# Side-chain replacements in a minibinder against Aphanomyces stellatus Aste57867_19595

The starting design was a 63-residue minibinder with two helices laid against the Aste57867_19595 protein from Aphanomyces stellatus. All structures and binding outcomes here are in silico predictions, not measurements.

Target sequence: MSPTTTHLKEGKANSLVFAGVNFNIYKVRIQAKLRDKGLWKVVSGEDTRDDDADDDDEFDSKEDKAFDILVNSLDDDNLAYVSHVTTSKEVWDLLVTRYEARTYAEVSHVIHELHTKVYAPGSSMQKHVTDMRGLQQKLLLMGSRVDDDMLGRILLTSVKEAFPRRWKYCAAANRLQRSTRLPTGCWPRKMK

Starting binder: MMTREELREKRRLYEELYERAAAGLPVDLDSPRYRRYGELSEIFDDTVLEMTEEEFEAFPRRR

In silico complex, binder last:
């Protein structure tokens, strides 16, 4: 019997595994992969099976490949979430539903909280700063960018609105240690 | 007051951590890099709270 097969092996599995973090980045990467292989239109629903054909091998082959790529890009939790559907479009639509509205709402909520947080007179300045830093760190882990310029403005605004004229003076005077007669209304950076 | 070198280091660490998070890669909150980013962030916050509004407007422009 002569050796016959020349089937190229499957490409190595891509190690891209989505674990529920940074859906916006996963979305960009997986769409690019699917487009490179000519599969995105099947996933998006722009390309559909020909209803008039008994056999649509080209579409069915693309669907099988797209489904394989999508499900193997997911961790076990997300795979379980989509385990009840059988098409790549359904898998994709479920992931978008789960993560795009939730992620957008979560990011928007944290951004709003960060921009509206105001130092309450009499409370710990250390806690206030720590809470604001925690919000920025949460945004970082969600793949949302807050650079130094914006964070500095938000921090200054958060204390400025509580004590608009005195805070600037108190901060400068306190750090320069030029006077033991700081204006009334200054508060310590670290609460004791 | 945060030095220019510390600010550059903070920015570099932020970018590195952000790129990992954005790529869906794990960010180890107990790593030396994350701890150093946290230390620099405390210095940044202290520095900003010492500034007048005018000083802050000049600081981020990297003149």
């Amino acid at each position: 019997m002569s050796p016959t097969t020349t089937h190229l092996k499957e490409g190595k599995a891509n190690s891209l595994v989505f674990a529920g973090v940074n859906f916006n980045i996963y979305k960009v990467r997986i769409q690019a992969k699917l487009r490179d292989k000519g599969l995105w239109k099947v996933v998006s629903g722009e390309d559909t099976r020909d209803d008039d054909a008994d056999d649509d091998d080209e579409f069915d082959s693309k669907e099988d490949k797209a489904f394989d790529i999508l499900v193997n890009s997911l961790d076990d939790d997300n795979l379980a979430y989509v385990s009840h559907v059988t098409t790549s479009k359904e898998v994709w639509d479920l992931l978008v539903t789960r993560y795009e509205a939730r992620t957008y709402a979560e990011v928007s909520h944290v951004i709003h909280e960060l921009h509206t947080k105001v130092y309450a007179p009499g409370s710990s300045m250390q806690k206030h700063v720590t809470d604001m830093r925690g919000l920025q760190q949460k945004l970082l882990l969600m793949g949302s960018r807050v650079d130094d310029d914006m964070l500095g403005r938000i921090l200054l605004t958060s204390v400025k609105e509580a004590f608009p004229r005195r805070w600037k003076y108190c901060a400068a005077a306190n750090r320069l240690q030029r006077s033991t007669r700081l204006p009334t209304g200054c508060w310590p950076r670290k609460m004791k | 007051m945060m030095t220019r070198e510390e600010l550059r280091e903070k920015r570099r660490l932020y970018e590195e951590l952000y790129e990992r998070a954005a790529a869906g890669l794990p960010v180890d909150l107990d790593s030396p890099r994350y701890r150093r980013y946290g230390e620099l962030s405390e210095i940044f916050d202290d520095t900003v709270l010492e500034m007048t509004e005018e000083e802050f407007e000049a600081f981020p422009r990297r003149r």

The binder's first helix and the following loop covered target residues Leu140 to Val146. Its second helix ran past the target's Arg133 toward Leu155, with salt bridges along the way. Each round was compared with the parent sequence, meaning the best design up to that point. Replacements always refer to the binder.

## Round 1: L49W

L49W was expected to hurt badly. Leu49 had rested against the target's Leu155 and Val159, and with tryptophan no reliable binding pose emerged. The indole may have been too bulky there.

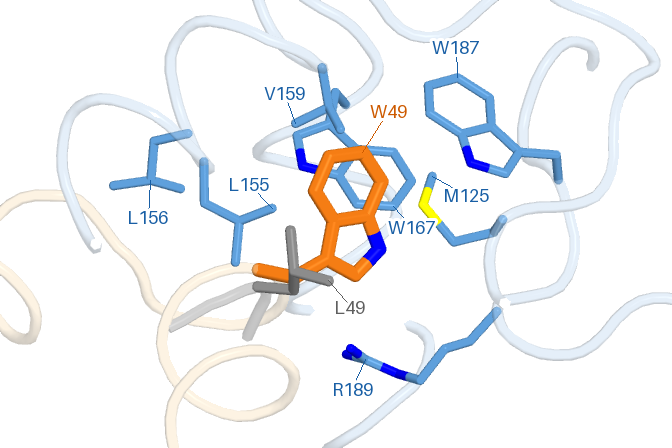
L49W overlaid on the earlier pose near target Leu155 and Val159, with the old side chain gray, the new one orange and target residues blue. Throughout, dashed lines are the polar contacts of just the one model drawn; the text counts only contacts that most of the models share.

## Round 2: A21S

A21S was expected to help, and it entered the parent sequence. Ala21 had simply leaned on target Leu141, whereas serine touched Leu140 and hydrogen-bonded to the target backbone at Leu140 and Gly143. A small hydroxyl probably suits this spot, where a helix ends and exposes backbone groups. The binder also shifted, and its Tyr37 lost a hydrogen bond to target Gln136.

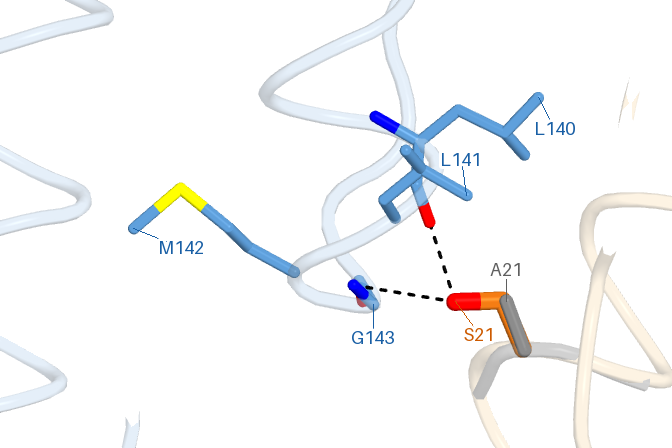
A21S beside target Leu140, Leu141 and Gly143.

## Round 3: Y14H, Y37F and E50Y

Together, Y14H, Y37F and E50Y were expected to hurt severely, and no dependable pose remained. Tyr14 had covered target Leu140, Arg145 and Asp147 and hydrogen-bonded to the Val146 backbone. Tyr37 had only grazed the target, while Glu50 had paired with its Arg189. Losing Tyr14 is a plausible cause, but it was not tested alone.

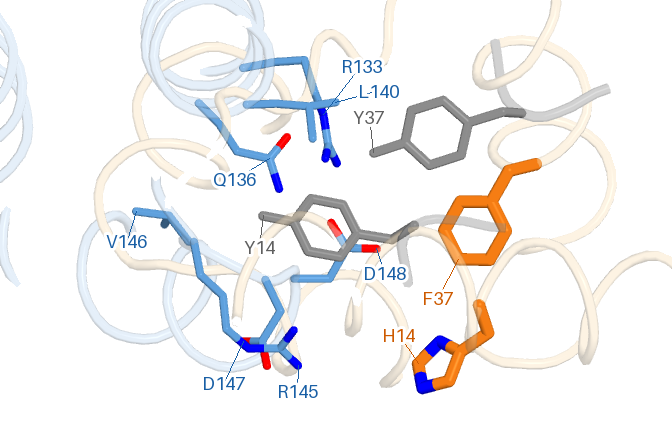
Y14H and Y37F overlaid on the earlier pose near target Gln136, Leu140 and Val146.

## Round 4: Y18L

On its own, Y18L was expected to hurt greatly. The tyrosine ring had lain along target Ser144 and Arg145, and the leucine variant found no convincing pose. This parent may have depended on the ring's broad contact with that loop.

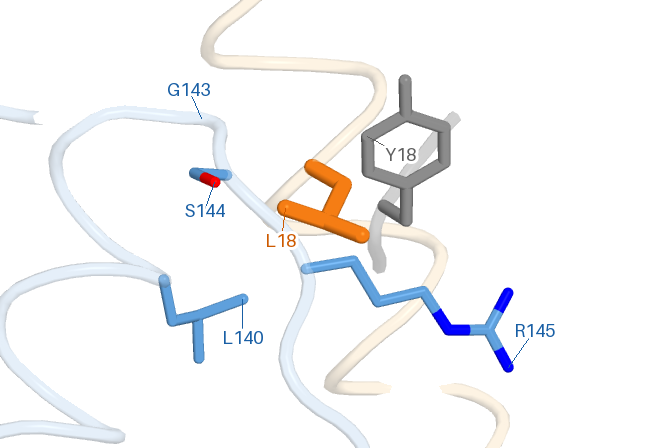
Y18L beside target Ser144 and Arg145.

## Round 5: E42D

E42D was expected to make little difference, so the parent stayed. Neither acid held a lasting contact with the target, and the pose shifted without a clear benefit.

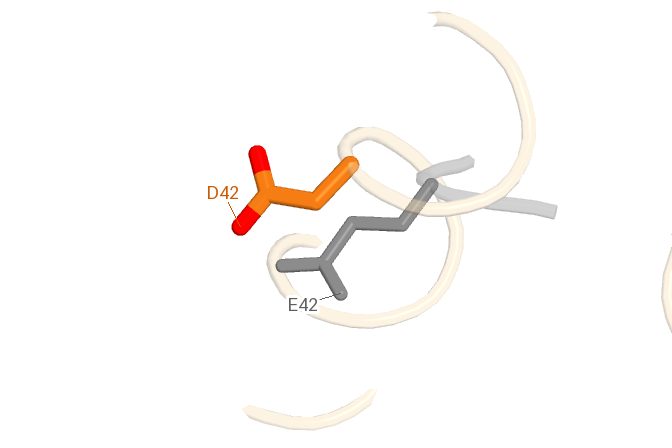
E42D, with no target residue close enough to be drawn.

## Round 6: E15R, S41H and V48A

A large setback was expected from E15R, S41H and V48A, which left no trustworthy pose. Glu15 had formed a salt bridge with target Arg145, so arginine could have turned attraction into repulsion. Ser41 had sat against target Arg133, and Val48 had brushed Leu155 and Trp187. The three effects could not be separated.

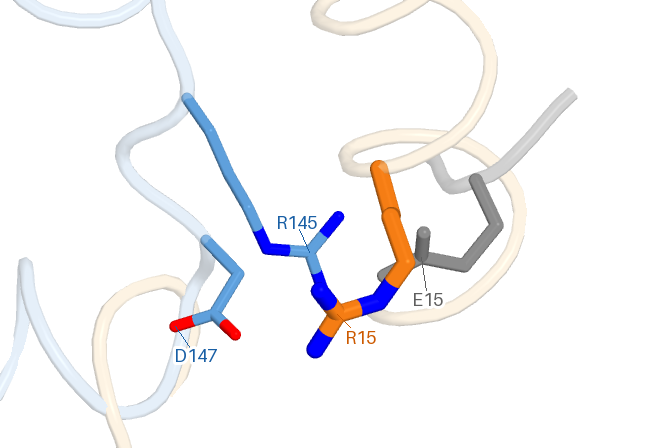
E15R overlaid on the earlier pose near target Arg145 and Asp147.

## Round 7: L49F

L49F was expected to hurt, though less than tryptophan had in round 1. In this parent, Leu49 lay against target Met125, Gln126 and Val129. Phenylalanine kept those partners, but the binder moved and its Glu54 lost a salt bridge to target Arg175. Both results suggest that leucine fits here more easily than a rigid ring.

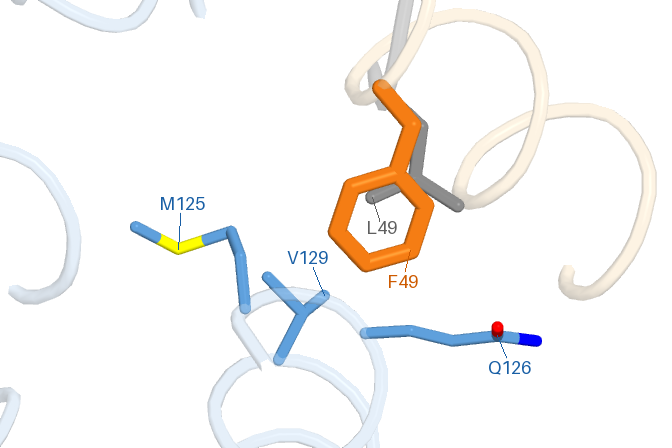
L49F against target Met125, Gln126 and Val129.

## Round 8: E54D

E54D was expected to be roughly neutral and was not kept. The shorter acid gave up the salt bridge to target Arg175 and only skimmed Asn174, suggesting that this bridge mattered little.

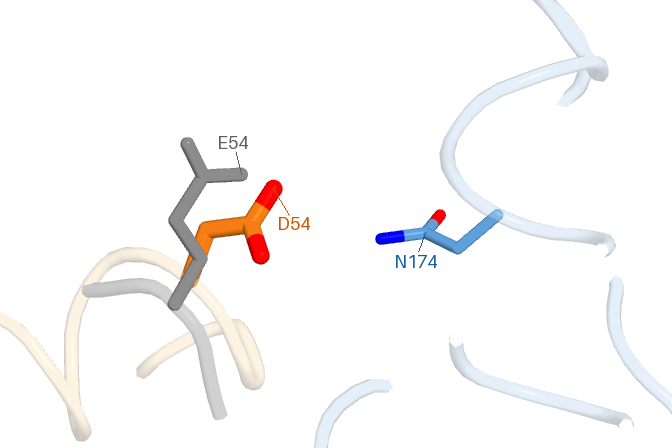
E54D near target Asn174.

## Round 9: G38N

G38N was expected to help and was carried forward. Glycine had made no lasting contact, while the asparagine amide hydrogen-bonded to target Gln137. As the pose adjusted, binder Leu29 returned to target Leu141 and Tyr37 regained its bond to Gln136, although some first-helix contacts were lost. Giving Gln137 a polar partner probably contributed to the gain.

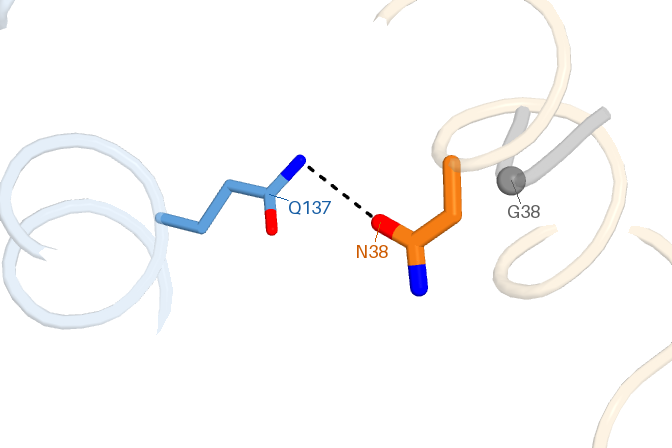
G38N beside target Gln137.

## Round 10: Y14R, Y18L and F56L

The combination of Y14R, Y18L and F56L was expected to hurt heavily, with no credible pose. It removed both tyrosines covering the target's Gly143 to Asp147 stretch, including the one bonded to the Val146 backbone. Phe56 had no steady partner, so the tyrosines were the likelier cause.

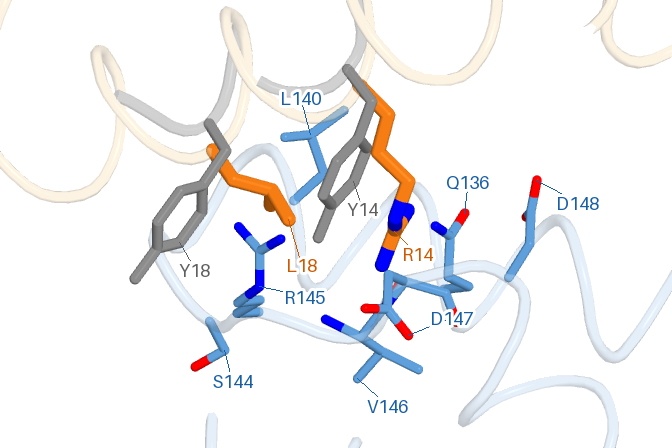
Y14R and Y18L overlaid on the earlier pose near target Leu140, Arg145 and Val146.

## Round 11: Y34F

Y34F was expected neither to help nor to hurt, and the parent was retained. Tyr34 had only lightly touched target Gln137 and Leu141, and phenylalanine settled against Gln137. The hydroxyl appeared dispensable.

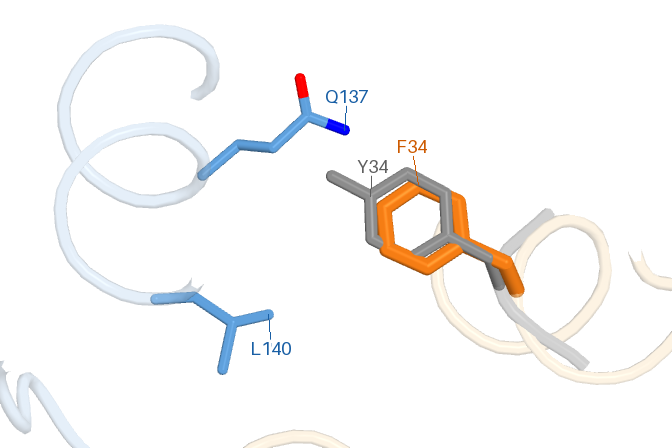
Y34F near target Gln137 and Leu140.

## Round 12: F56L

No real change was expected from F56L, which was set aside. Leucine reached target Leu155 and Leu156, where phenylalanine had made no stable contact. Binder Tyr37 lost its bond to Gln136 in the shifted pose, perhaps offsetting that gain.

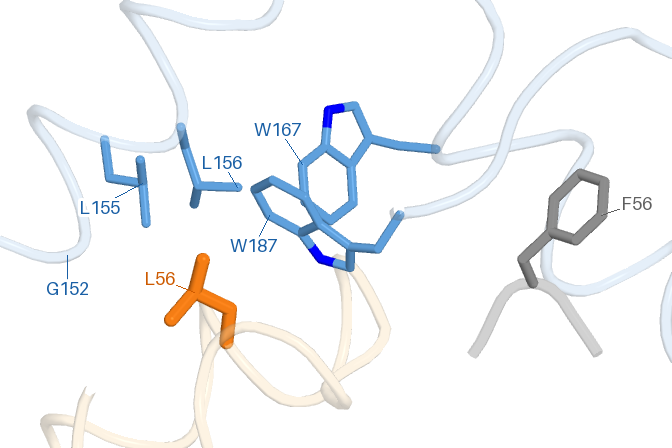
F56L near target Leu155 and Leu156.

## Round 13: Y37N, S41Y and T52W

Y37N, S41Y and T52W were jointly expected to hurt a great deal, and no reliable pose was found. Tyr37 had bonded to target Gln136 and rested on Gln137 and Leu140. Ser41 had sat against Arg133, while Thr52 had no regular partner. Lost coverage or crowding from the new rings could each explain the result.

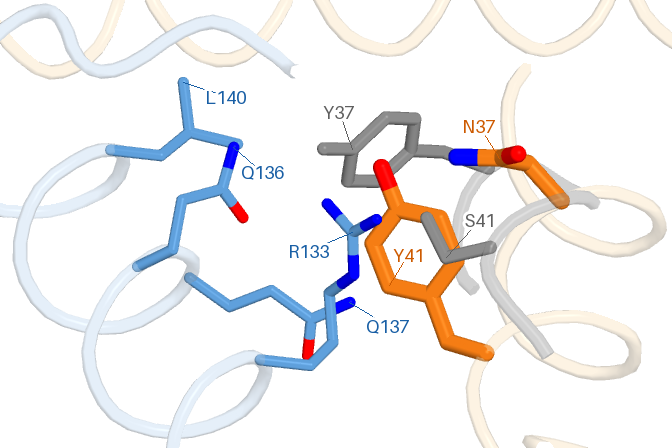
S41Y and Y37N overlaid on the earlier pose near target Arg133, Gln136 and Leu140.

## Round 14: Y18L, E42D and E57K

Y18L, E42D and E57K were expected to help as a group, and all three joined the parent sequence. Leu18 kept the tyrosine's contacts with target Gly143 and Arg145 and exchanged Ser144 for hydrophobic Leu140. Positions 42 and 57 had no steady contacts before or after.

The contacts do not explain the contrast with round 4. Asn38 and Lys57 had both been absent then, as had Asp42, so leucine's value apparently depended on the surrounding sequence. No single replacement can take the credit.

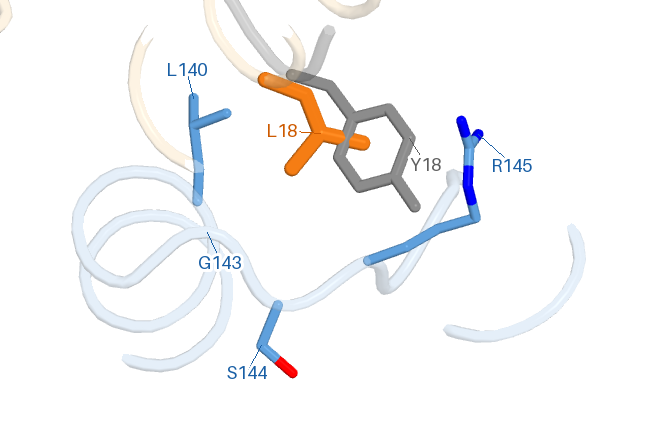
Y18L beside target Leu140, Gly143 and Arg145.

## Round 15: L18S

L18S was expected to hurt sharply. Leucine had covered target Leu140, Gly143 and Arg145, whereas serine hardly reached Leu140 and Arg145. It was probably too small and polar for that surface.

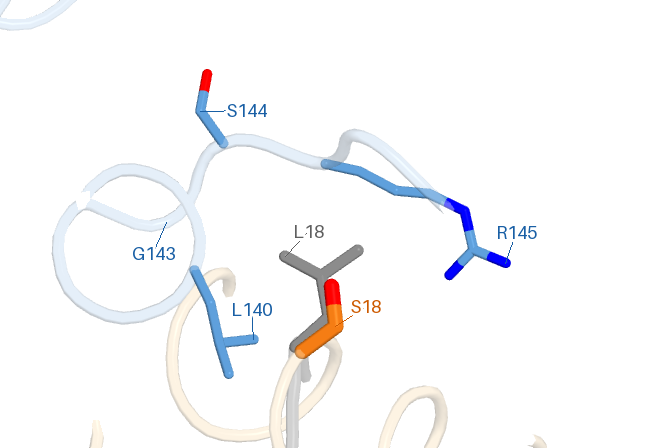
L18S near target Leu140 and Arg145.

## Round 16: L18W, F44E and T52F

L18W, F44E and T52F were expected to hurt substantially, despite new contacts. Trp18 stayed on target Leu140 and Arg145 and bonded to the Gly143 backbone. Phe52 reached Met125, Leu155 and Val159, which threonine had not. Glu44 paired with target Arg133 but put a negative charge beside Asp148, where phenylalanine had rested. Repulsion or added bulk may have outweighed the gains.

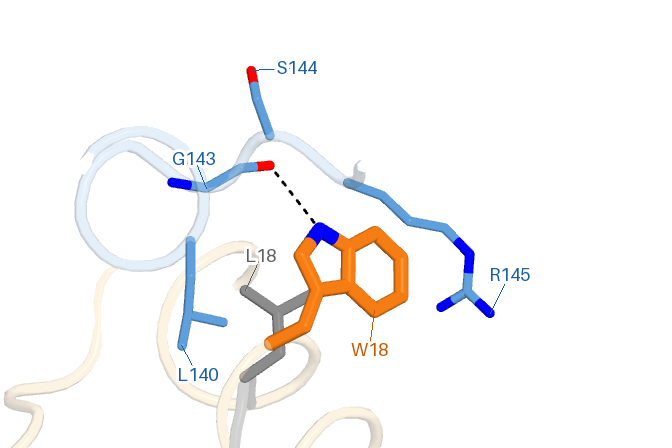
L18W beside target Leu140, Gly143 and Arg145.

## The resulting design

The best design came from round 14 and carried Y18L, A21S, G38N, E42D and E57K. It was predicted to bind far better than the start, with a confidently modelled interface.

Final binder: MMTREELREKRRLYEELLERSAAGLPVDLDSPRYRRYNELSDIFDDTVLEMTEEEFKAFPRRR

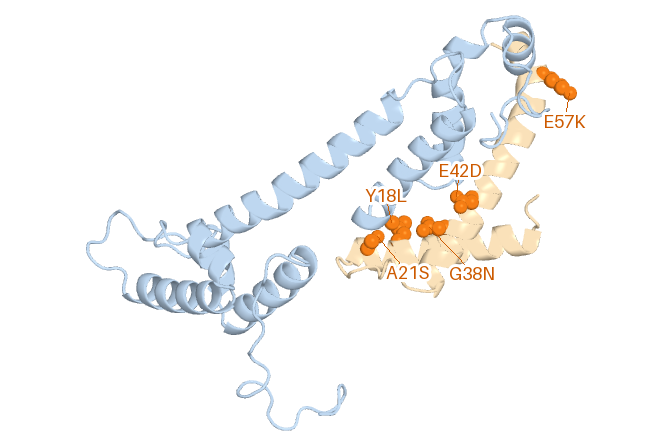
The final complex, with the target pale blue, the binder pale orange and side chains that differ from the start as orange spheres.

## What this target wants from a binder

The predictions favored hydrophobic cover over the target's Leu140 and Leu141, supplied by binder Tyr14, Leu17, Leu18, Val27, Leu29 and Tyr37. Position 18 needed a sizeable side chain, with the choice of tyrosine or leucine depending on context. The clearest single gains came from small polar groups: Ser21 for the target backbone at Leu140 and Gly143, and Asn38 for Gln137.

Binder Lys10, Glu15 and Asp45 supplied complementary charges to target Asp148, Arg145 and Arg133, respectively, though none was tested alone. Leu49 suited the patch around target Met125 and Val129, while positions 34, 42, 54 and 56 tolerated conservative replacements.

The predictions argued against aromatic rings at binder position 49 and serine at 18. Replacing Tyr14, reversing the charge at 15, enlarging Ser41 or Thr52, and placing an acid at 44 also looked risky, but that evidence came only from combined replacements.